The target was a PKD domain-containing protein from Cryobacterium: MSVSDLQNFPAYAAPTNMEPNGWTIVGLPTNFWADPSAQIQEGLLLGQPAHVMFTPIGYHWDYGDSNTTSTPTSGSNWKNLNLAEFSNTTTSHTYATKGTYTVVLTIDYRADYSFGDQGWRPVEGIVTVPSAPFTVMAAKESTVLVAQDCNTNPRGPGC

The starting design was a 76-residue minibinder: MSNEEIDKALEKLLELFDEEEQEAIREAAEEGDIARLEGPEEFVEEMAEEIRKTGFAFVVPSGEGDIIYVPLPKKQ

A model of the two together, with the target as the first chain:
């Protein structure tokens, strides 16, 4: 049994995430992560009813600026990692120049198959699934001073 | 998110600021920059709560109060 036999068993991309959401600051790390899960699909395998389980085993990030990273784990947000915002992570990336970049995550899945209640057996090869592309705006920052009291801004907080 | 939806969300966010502050934020947008808001700790703390609700601004805790980043997406 090989991956070429799995034409009737789709593997789906995992949700992808980033922080900040949709944008970042040039020169600071942007954190990317995914929320993968094992997937079980039903269908006909060589003409017989079967289940196929796809298990994520590798994560390949293309950050859209000719840089890529491959990891065995999906990452997480800064809070879950107990890291300060704009910290490097195993799946983070720092953009060097202003621009809009297209990011794609490609996940490698191991597949296992089962006929009825006969248990799981390995499928030879890897199933590779790209995410939908998503964009990141990398920009520089400008400081805006806000000095509020109710006399200056009657619509401000606490007024 | 469409340009129209972004413009509406930005206009609601700007209602939290006075006219001079709104002008400064719009000037940052013309440069294509992200606005970093700095001000009195009590004000920034209260603003951070409202800003978190927008879904497109980013609040960073710090030892001297929160830092607020507001993306100002370019039109078109």
């Amino acid at each position: 049994m090989s991956v070429s036999d799995l034409q009737n068993f789709p593997a789906y991309a995992a949700p992808t995430n980033m922080e900040p959401n949709g944008w970042t600051i040039v020169g600071l790390p942007t954190n990317f992560w995914a929320d993968p899960s094992a997937q079980i699909q039903e269908g006909l395998l060589l003409g017989q009813p079967a289940h196929v389980m796809f298990t994520p085993i590798g994560y390949h990030w293309d950050y859209g600026d000719s840089n890529t990273t491959s990891t065995p784990t999906s990452g997480s947000n800064w809070k879950n990692l107990n890291l300060a915002e704009f910290s490097n992570t195993t799946t983070s990336h720092t953009y060097a120049t202003k621009g809009t970049y297209t990011v794609v995550l490609t996940i490698d899945y191991r597949a296992d198959y089962s006929f009825g209640d006969q248990g799981w057996r390995p499928v030879e090869g890897i199933v590779t699934v790209p995410s939908a592309p998503f964009t990141v705006m990398a920009a520089k920052e400008s400081t805006v001073l806000v000095a509020q009291d109710c006399n200056t801004n009657p619509r401000g907080p606490g007024c | 998110m469409s340009n129209e939806e972004i413009d509406k969300a930005l206009e609601k966010l700007l209602e939290l600021f006075d006219e001079e502050e709104q002008e400064a934020i719009r000037e940052a947008a013309e440069e294509g920059d992200i606005a970093r808001l700095e001000g009195p700790e009590e004000f920034v703390e209260e603003m951070a709560e409202e800003i978190r609700k927008t879904g497109f601004a980013f609040v960073v805790p710090s030892g001297e109060g929160d830092i607020i980043y507001v993306p100002l997406p370019k039109k078109q």

The site centred on the target's K140 to V146 segment, which paired with the binder's first strand through the backbones of I34, R36 and E38. Binder F17, E21, A24, I25 and L37 covered target V144 and V146. On one flank, the binder's third helix met target P157; on the other, binder F58, Y69 and P71 gathered around target W23. All structures and effects on binding described here were computed, not measured. Each trial started from the parent, the best design up to that point. Residues belong to the binder unless marked as the target's.

In trial 1, with F17Y, F43Y and F58M, predicted affinity stayed about where it was, and the parent was kept. Y17 still lay against target V146, while Y43 held target P157 and exchanged target V146 and Q148 for G156. M58 preserved the phenylalanine's contacts except target W78. Large, mostly nonpolar replacements thus seemed tolerable.

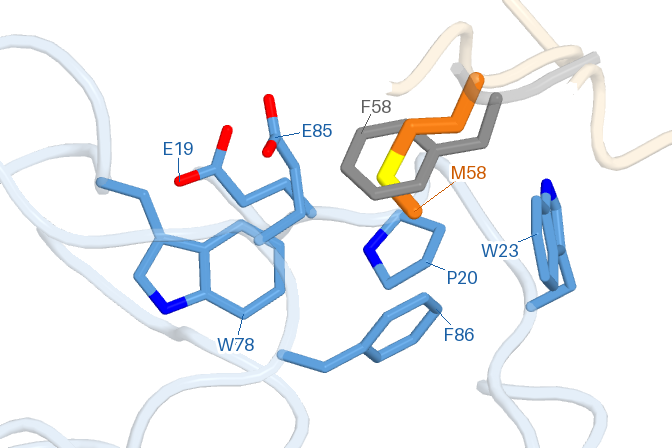
F58M, with the old side chain in gray, the new one in orange, and target residues including P20, W23, W78 and F86 in blue. Each close-up shows one of several predicted models, with close polar atoms joined by dashes; the text goes by what most predictions agree on, which may be fewer bonds.

In trial 2, with R36S, L37R and F58Y, the binder likely ranked far below the parent. No reliable complex emerged, so the new contacts were unknown. Serine could not reproduce the salt bridge from R36 to target E141, and arginine put a charge where L37 had covered target V144. Either might have unsettled the strand pairing, although a cost from Y58 could not be excluded.

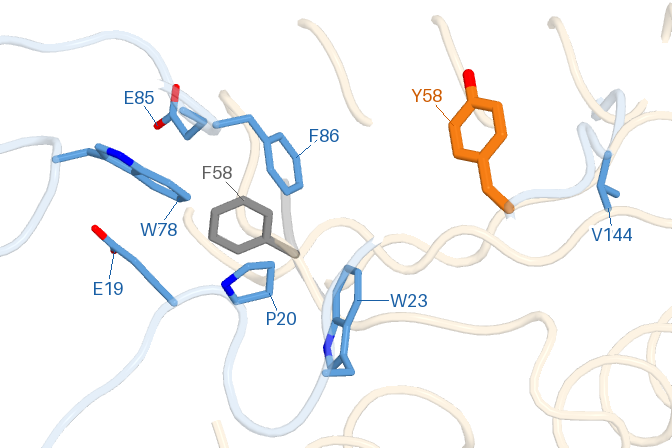
F58Y laid onto the parent's pose, with target P20, W23, W78 and F86.

Computationally, the binder carrying A24K, I25K and M47I in trial 3 bound very unfavorably compared with the parent. Its position on the target was uncertain. A24 and I25, in the second helix, had rested on target V144, and M47 on target P157. Lysines were plausibly poor partners for the valine, since burying a charge against a hydrocarbon is costly.

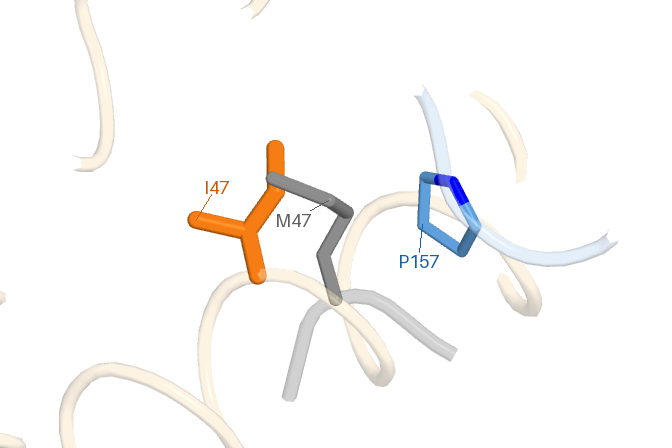
M47I laid onto the parent's pose, with target P157.

Trial 4 combined K12E, A35V and A57S, for which much tighter binding was computed. Loop residue S57 hydrogen-bonded to target W23, where alanine had made no lasting contact. V35, like A35, only grazed target S142 and V144, and position 12 stayed off the interface. I34 gained target I25, while F58 drew back from target W23. The new bond or valine's preference for strands might have helped, but neither was tested alone. This variant became the parent.

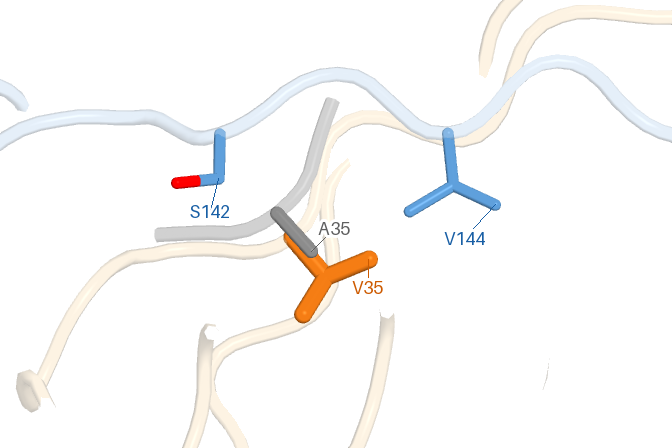
A35V with target S142 and V144.

In trial 5, the F17H, E21Q and L37Q variant was predicted to bind far less tightly than the parent. It could not be placed with confidence. The original side chains had together covered target V144 and V146, and E21 had also hydrogen-bonded to the backbone of target A147. Polar groups at 17 and 37 probably made a poorer cover for the valines.

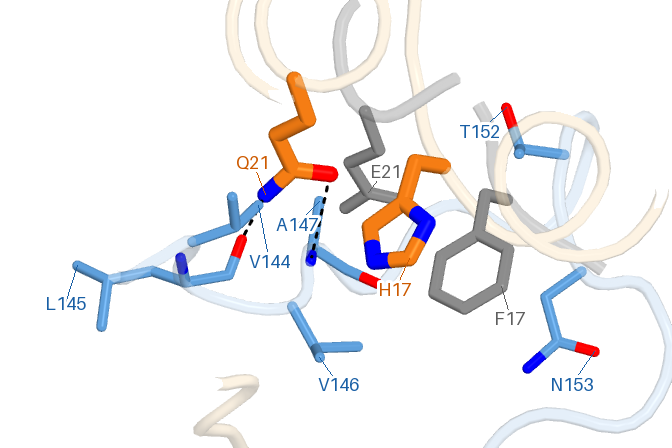
E21Q and F17H with target V144, V146, A147 and N153.

The modelled affinity of the D33H, L37N and P71M variant decreased in trial 6. H33 kept the hydrogen bond to target S142, and M71 added target M137 to the proline's contact with target W23. However, N37 scarcely reached target V144, and R36 lost its salt bridge. Removal of the leucine was a plausible cause, consistent with trials 2 and 5.

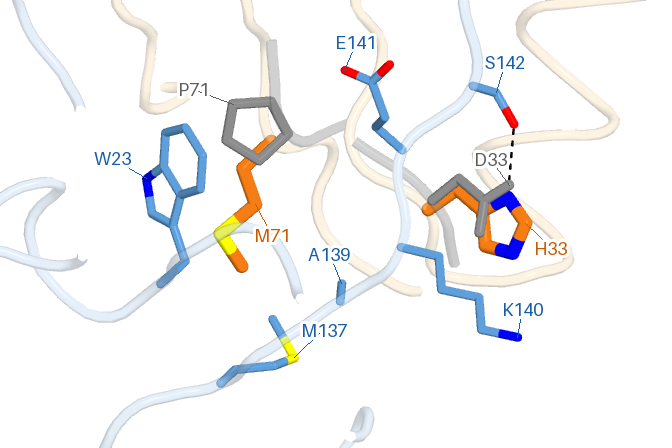
D33H and P71M with target W23, M137, K140 and S142.

In trial 7, with E21V, I34V and V60I, predicted affinity fell. V21 still touched target V144 and V146 but could not hydrogen-bond to target A147. The shorter V34 kept the strand pairing and lost target A139, while position 60 remained marginal. Either lost contact might have contributed.

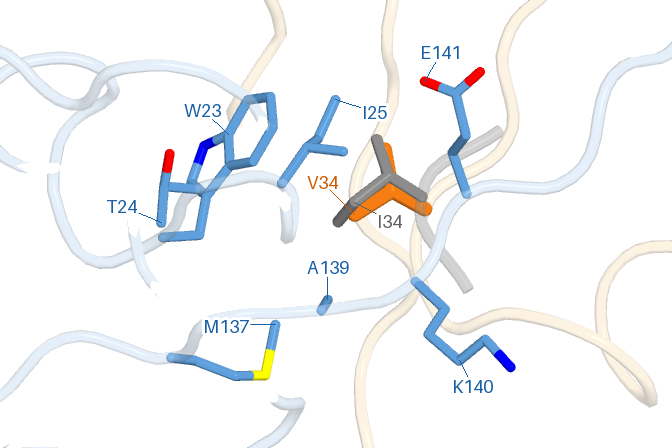
I34V with target W23, I25 and A139.

In trial 8, with F17Y, D18S and F43I, the binder was expected to rank far below the parent. Y17 stayed on target V146, and S18 gave up a faint contact with target N153. I43 retained target Q148 and P157 but not V146. Because trial 1 had tolerated both Y17 and that same lost contact, suspicion fell on removing the ring at 43 or the aspartate at 18.

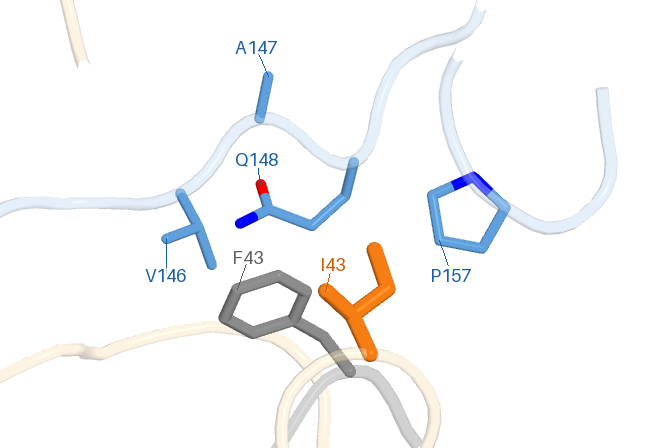
F43I with target V146, Q148 and P157.

Computationally, the binder carrying D33S, I34F and V60I in trial 9 bound much less favorably than the parent. No dependable arrangement was found. D33 had hydrogen-bonded to target S142, and I34 had fitted among target W23, I25 and A139. A phenyl ring may have been too bulky there to let the backbones pair.

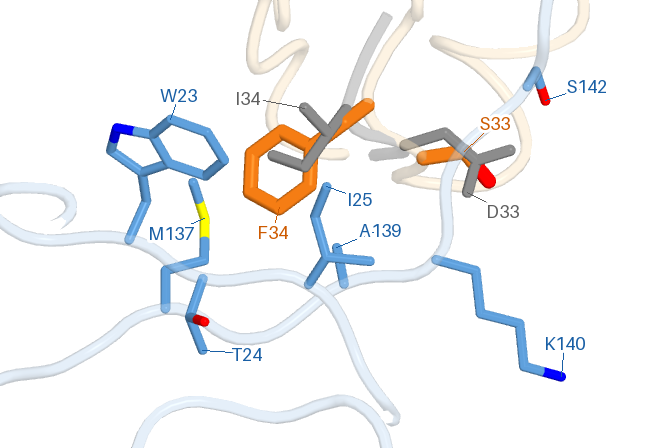
I34F and D33S with target W23, I25, A139 and S142.

Trial 10 combined E15K, I25E and F58Q, for which much weaker binding was computed. Position 15 still only brushed target R155. Q58 formed hydrogen bonds to target W23 and the target N21 backbone, where F58 had made little contact. However, E25 nearly left target V144, and F17 and E21 came off target V146, suggesting that a charge at 25 disturbed the whole nonpolar patch.

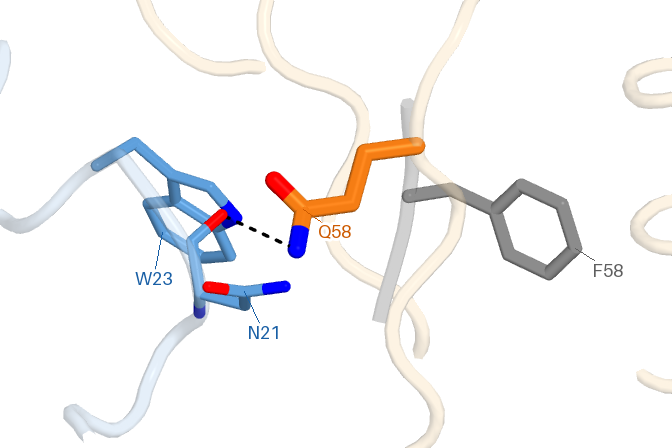
F58Q with target N21 and W23, the parent laid onto the variant's pose.

In trial 11, the A24F, G32Y and F43V variant was predicted to bind far less tightly than the parent. Its binding mode was unresolved. Large rings replaced small residues beside target V144 and A139, while valine offered less surface than F43 had spread over target V146, Q148 and P157. Crowding and lost packing were both possible causes.

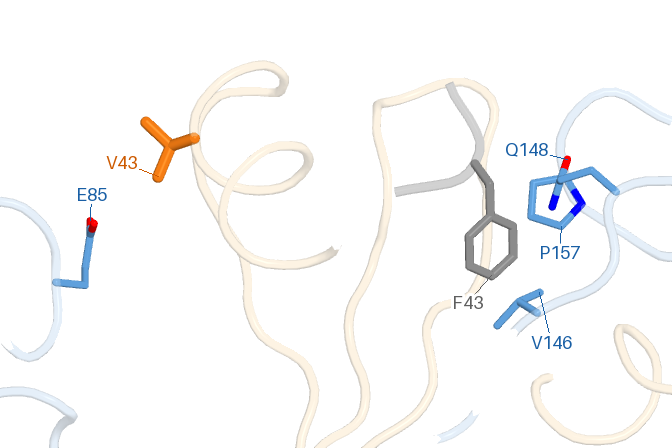
F43V laid onto the parent's pose, with target V146, Q148 and P157.

The modelled affinity of the F17P, D33I and F58L variant decreased sharply in trial 12. The complex was too uncertain to assign contacts. Proline removed the ring that had covered target V146 and restricted the loop, and isoleucine lacked the polar group with which D33 had bonded to target S142. These seemed likelier causes than replacing F58, which had only skimmed target W23.

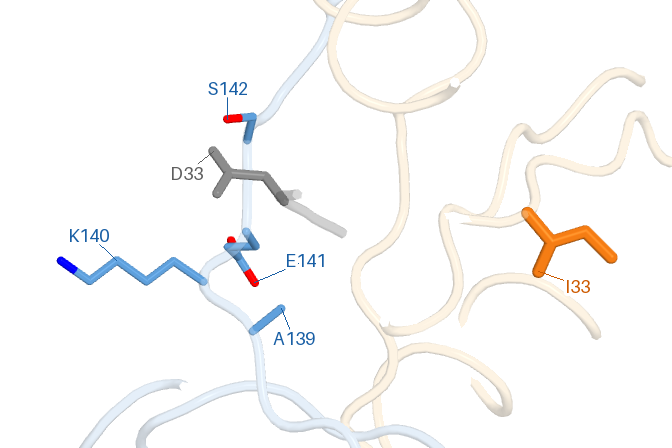
D33I laid onto the parent's pose, with target K140, E141 and S142.

In trial 13, with G39L, G65P and P71R, predicted affinity rose. L39, just past the first strand, settled against target V146, which glycine had hardly reached, and F43 moved off that valine and gained target G158. R71 kept target W23 and added target M137, while position 65 made no lasting contact before or after. Fuller packing or stiffer loops could have accounted for the gain. All three changes were carried forward into the new parent.

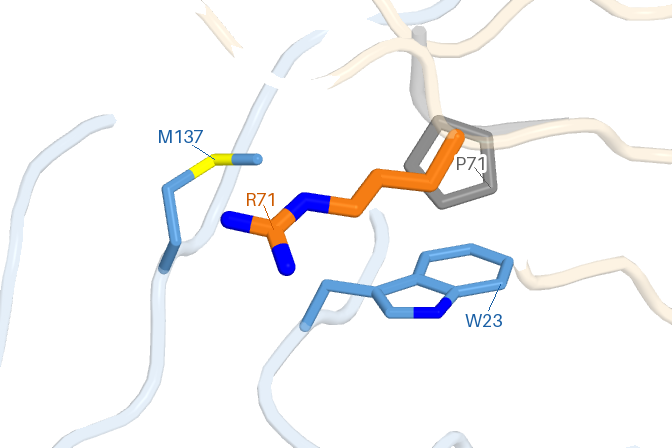
P71R with target W23 and M137.

In trial 14, with D33Q, E50Q and R71F, the binder likely ranked alongside the parent, which was kept. Q33 touched only target K140, losing the hydrogen bond to target S142, and position 50 stayed off the interface. F71 lay against target W23 and M137 as arginine had, suggesting that this contact needed no charge.

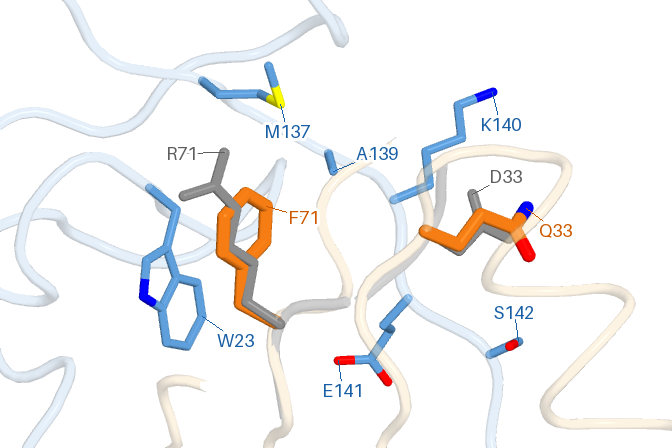
D33Q and R71F with target W23, M137, K140 and S142.

Computationally, the binder carrying A24S, S62N and R71F in trial 15 bound comparably to the parent and was not adopted. S24 made less contact with target V144 than alanine had. N62 kept the backbone hydrogen bond to target E85 but lost the side-chain one, and F71 again matched arginine's contacts. R36 lost its salt bridge while D33 gained one to target K98, possibly in compensation.

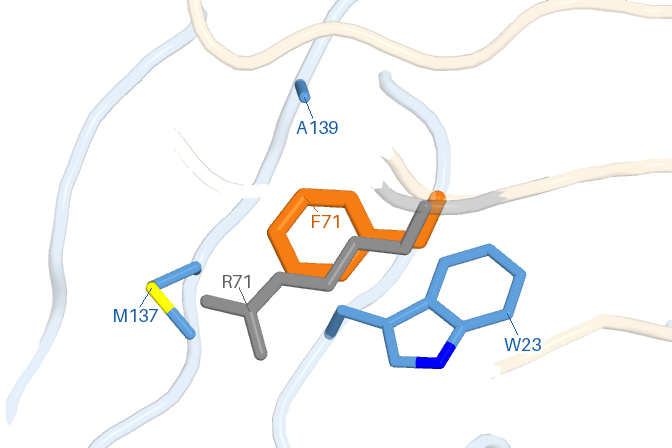
R71F with target W23, M137 and A139.

Trial 16 combined P40N, E46Y and P61F, for which much weaker binding was computed. N40 and F61 met target Q148 and E85, respectively, where the prolines had been peripheral. Y46 stayed on target P157 but lost the glutamate's hydrogen bond to the target G158 backbone. The side chains of R36 and S62 also lost their polar bonds to the target. The prolines may have held their loops in shape.

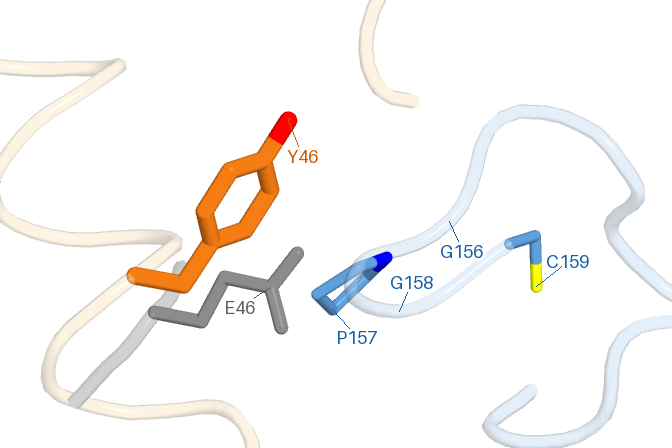
E46Y with target G156, P157, G158 and C159.

In trial 17, the I25A, E46Y and R71L variant was predicted to bind less tightly than the parent. L71 preserved the contacts with target W23 and M137, but A25 hardly reached target V144, and Y46 again lacked the bond to target G158. Either loss could have mattered. The milder decline suggested that E46Y alone did not explain trial 16.

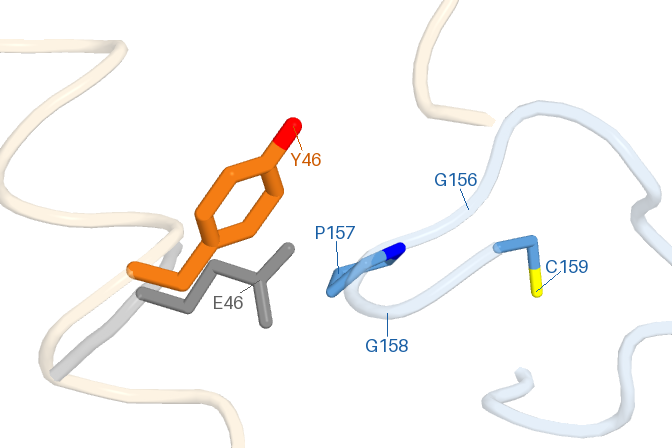
E46Y beside the target segment from G156 to C159.

The modelled affinity of the I34V, S57A and D66N variant was maintained in trial 18, and the parent was kept. V34 again lost target A139, A57 touched target W23 without the hydrogen bond, and position 66 stayed off the interface. Both lost contacts therefore appeared dispensable here. In hindsight, this pointed tentatively to E21V or V60I in trial 7, and to A35V or K12E in trial 4.

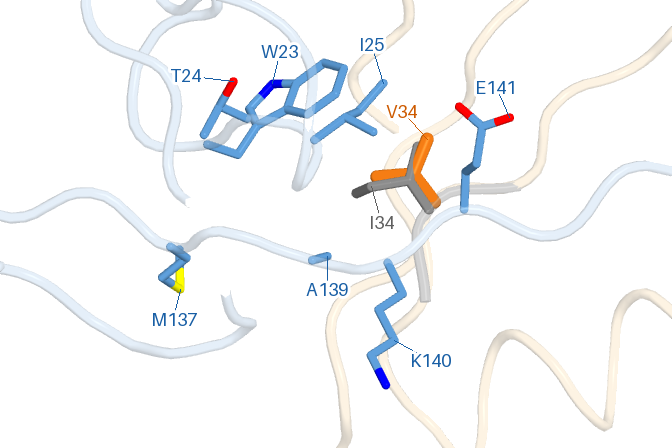
I34V with target W23, I25, A139 and K140.

The best design came from trial 13, carried K12E, A35V, G39L, A57S, G65P and P71R, and was predicted to bind far better than the start, with a confidently modelled interface: MSNEEIDKALEELLELFDEEEQEAIREAAEEGDIVRLELPEEFVEEMAEEIRKTGFSFVVPSGEPDIIYVRLPKKQ

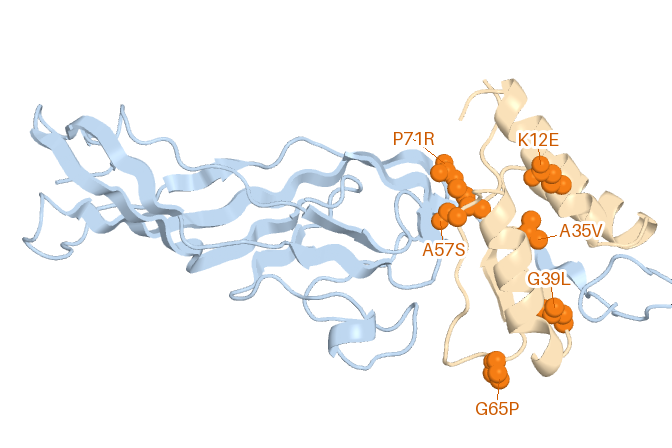
The final complex, with the target in pale blue, the binder in pale orange, and side chains that differ from the start as orange spheres.

Overall, the predictions favored a binder strand paired through positions 34, 36 and 38 with target K140 to V146, and nonpolar cover for target V144 and V146 from F17, I25, L37 and L39. The better designs had isoleucine or valine at 34, valine at 35, arginine at 36, a small residue at 24, an aromatic ring at 43 against target P157, and glutamates at 21 and 46 reaching the target's backbone. Near target W23, serine or alanine served at 57, and arginine or phenylalanine at 71. Because changes always came in groups, these preferences remained inferences. The predictions disfavored variants with charged or polar residues at 25 or 37, bulky rings at 24, 32 or 34, aliphatic replacements at 43, or loss of the prolines at 40 and 61.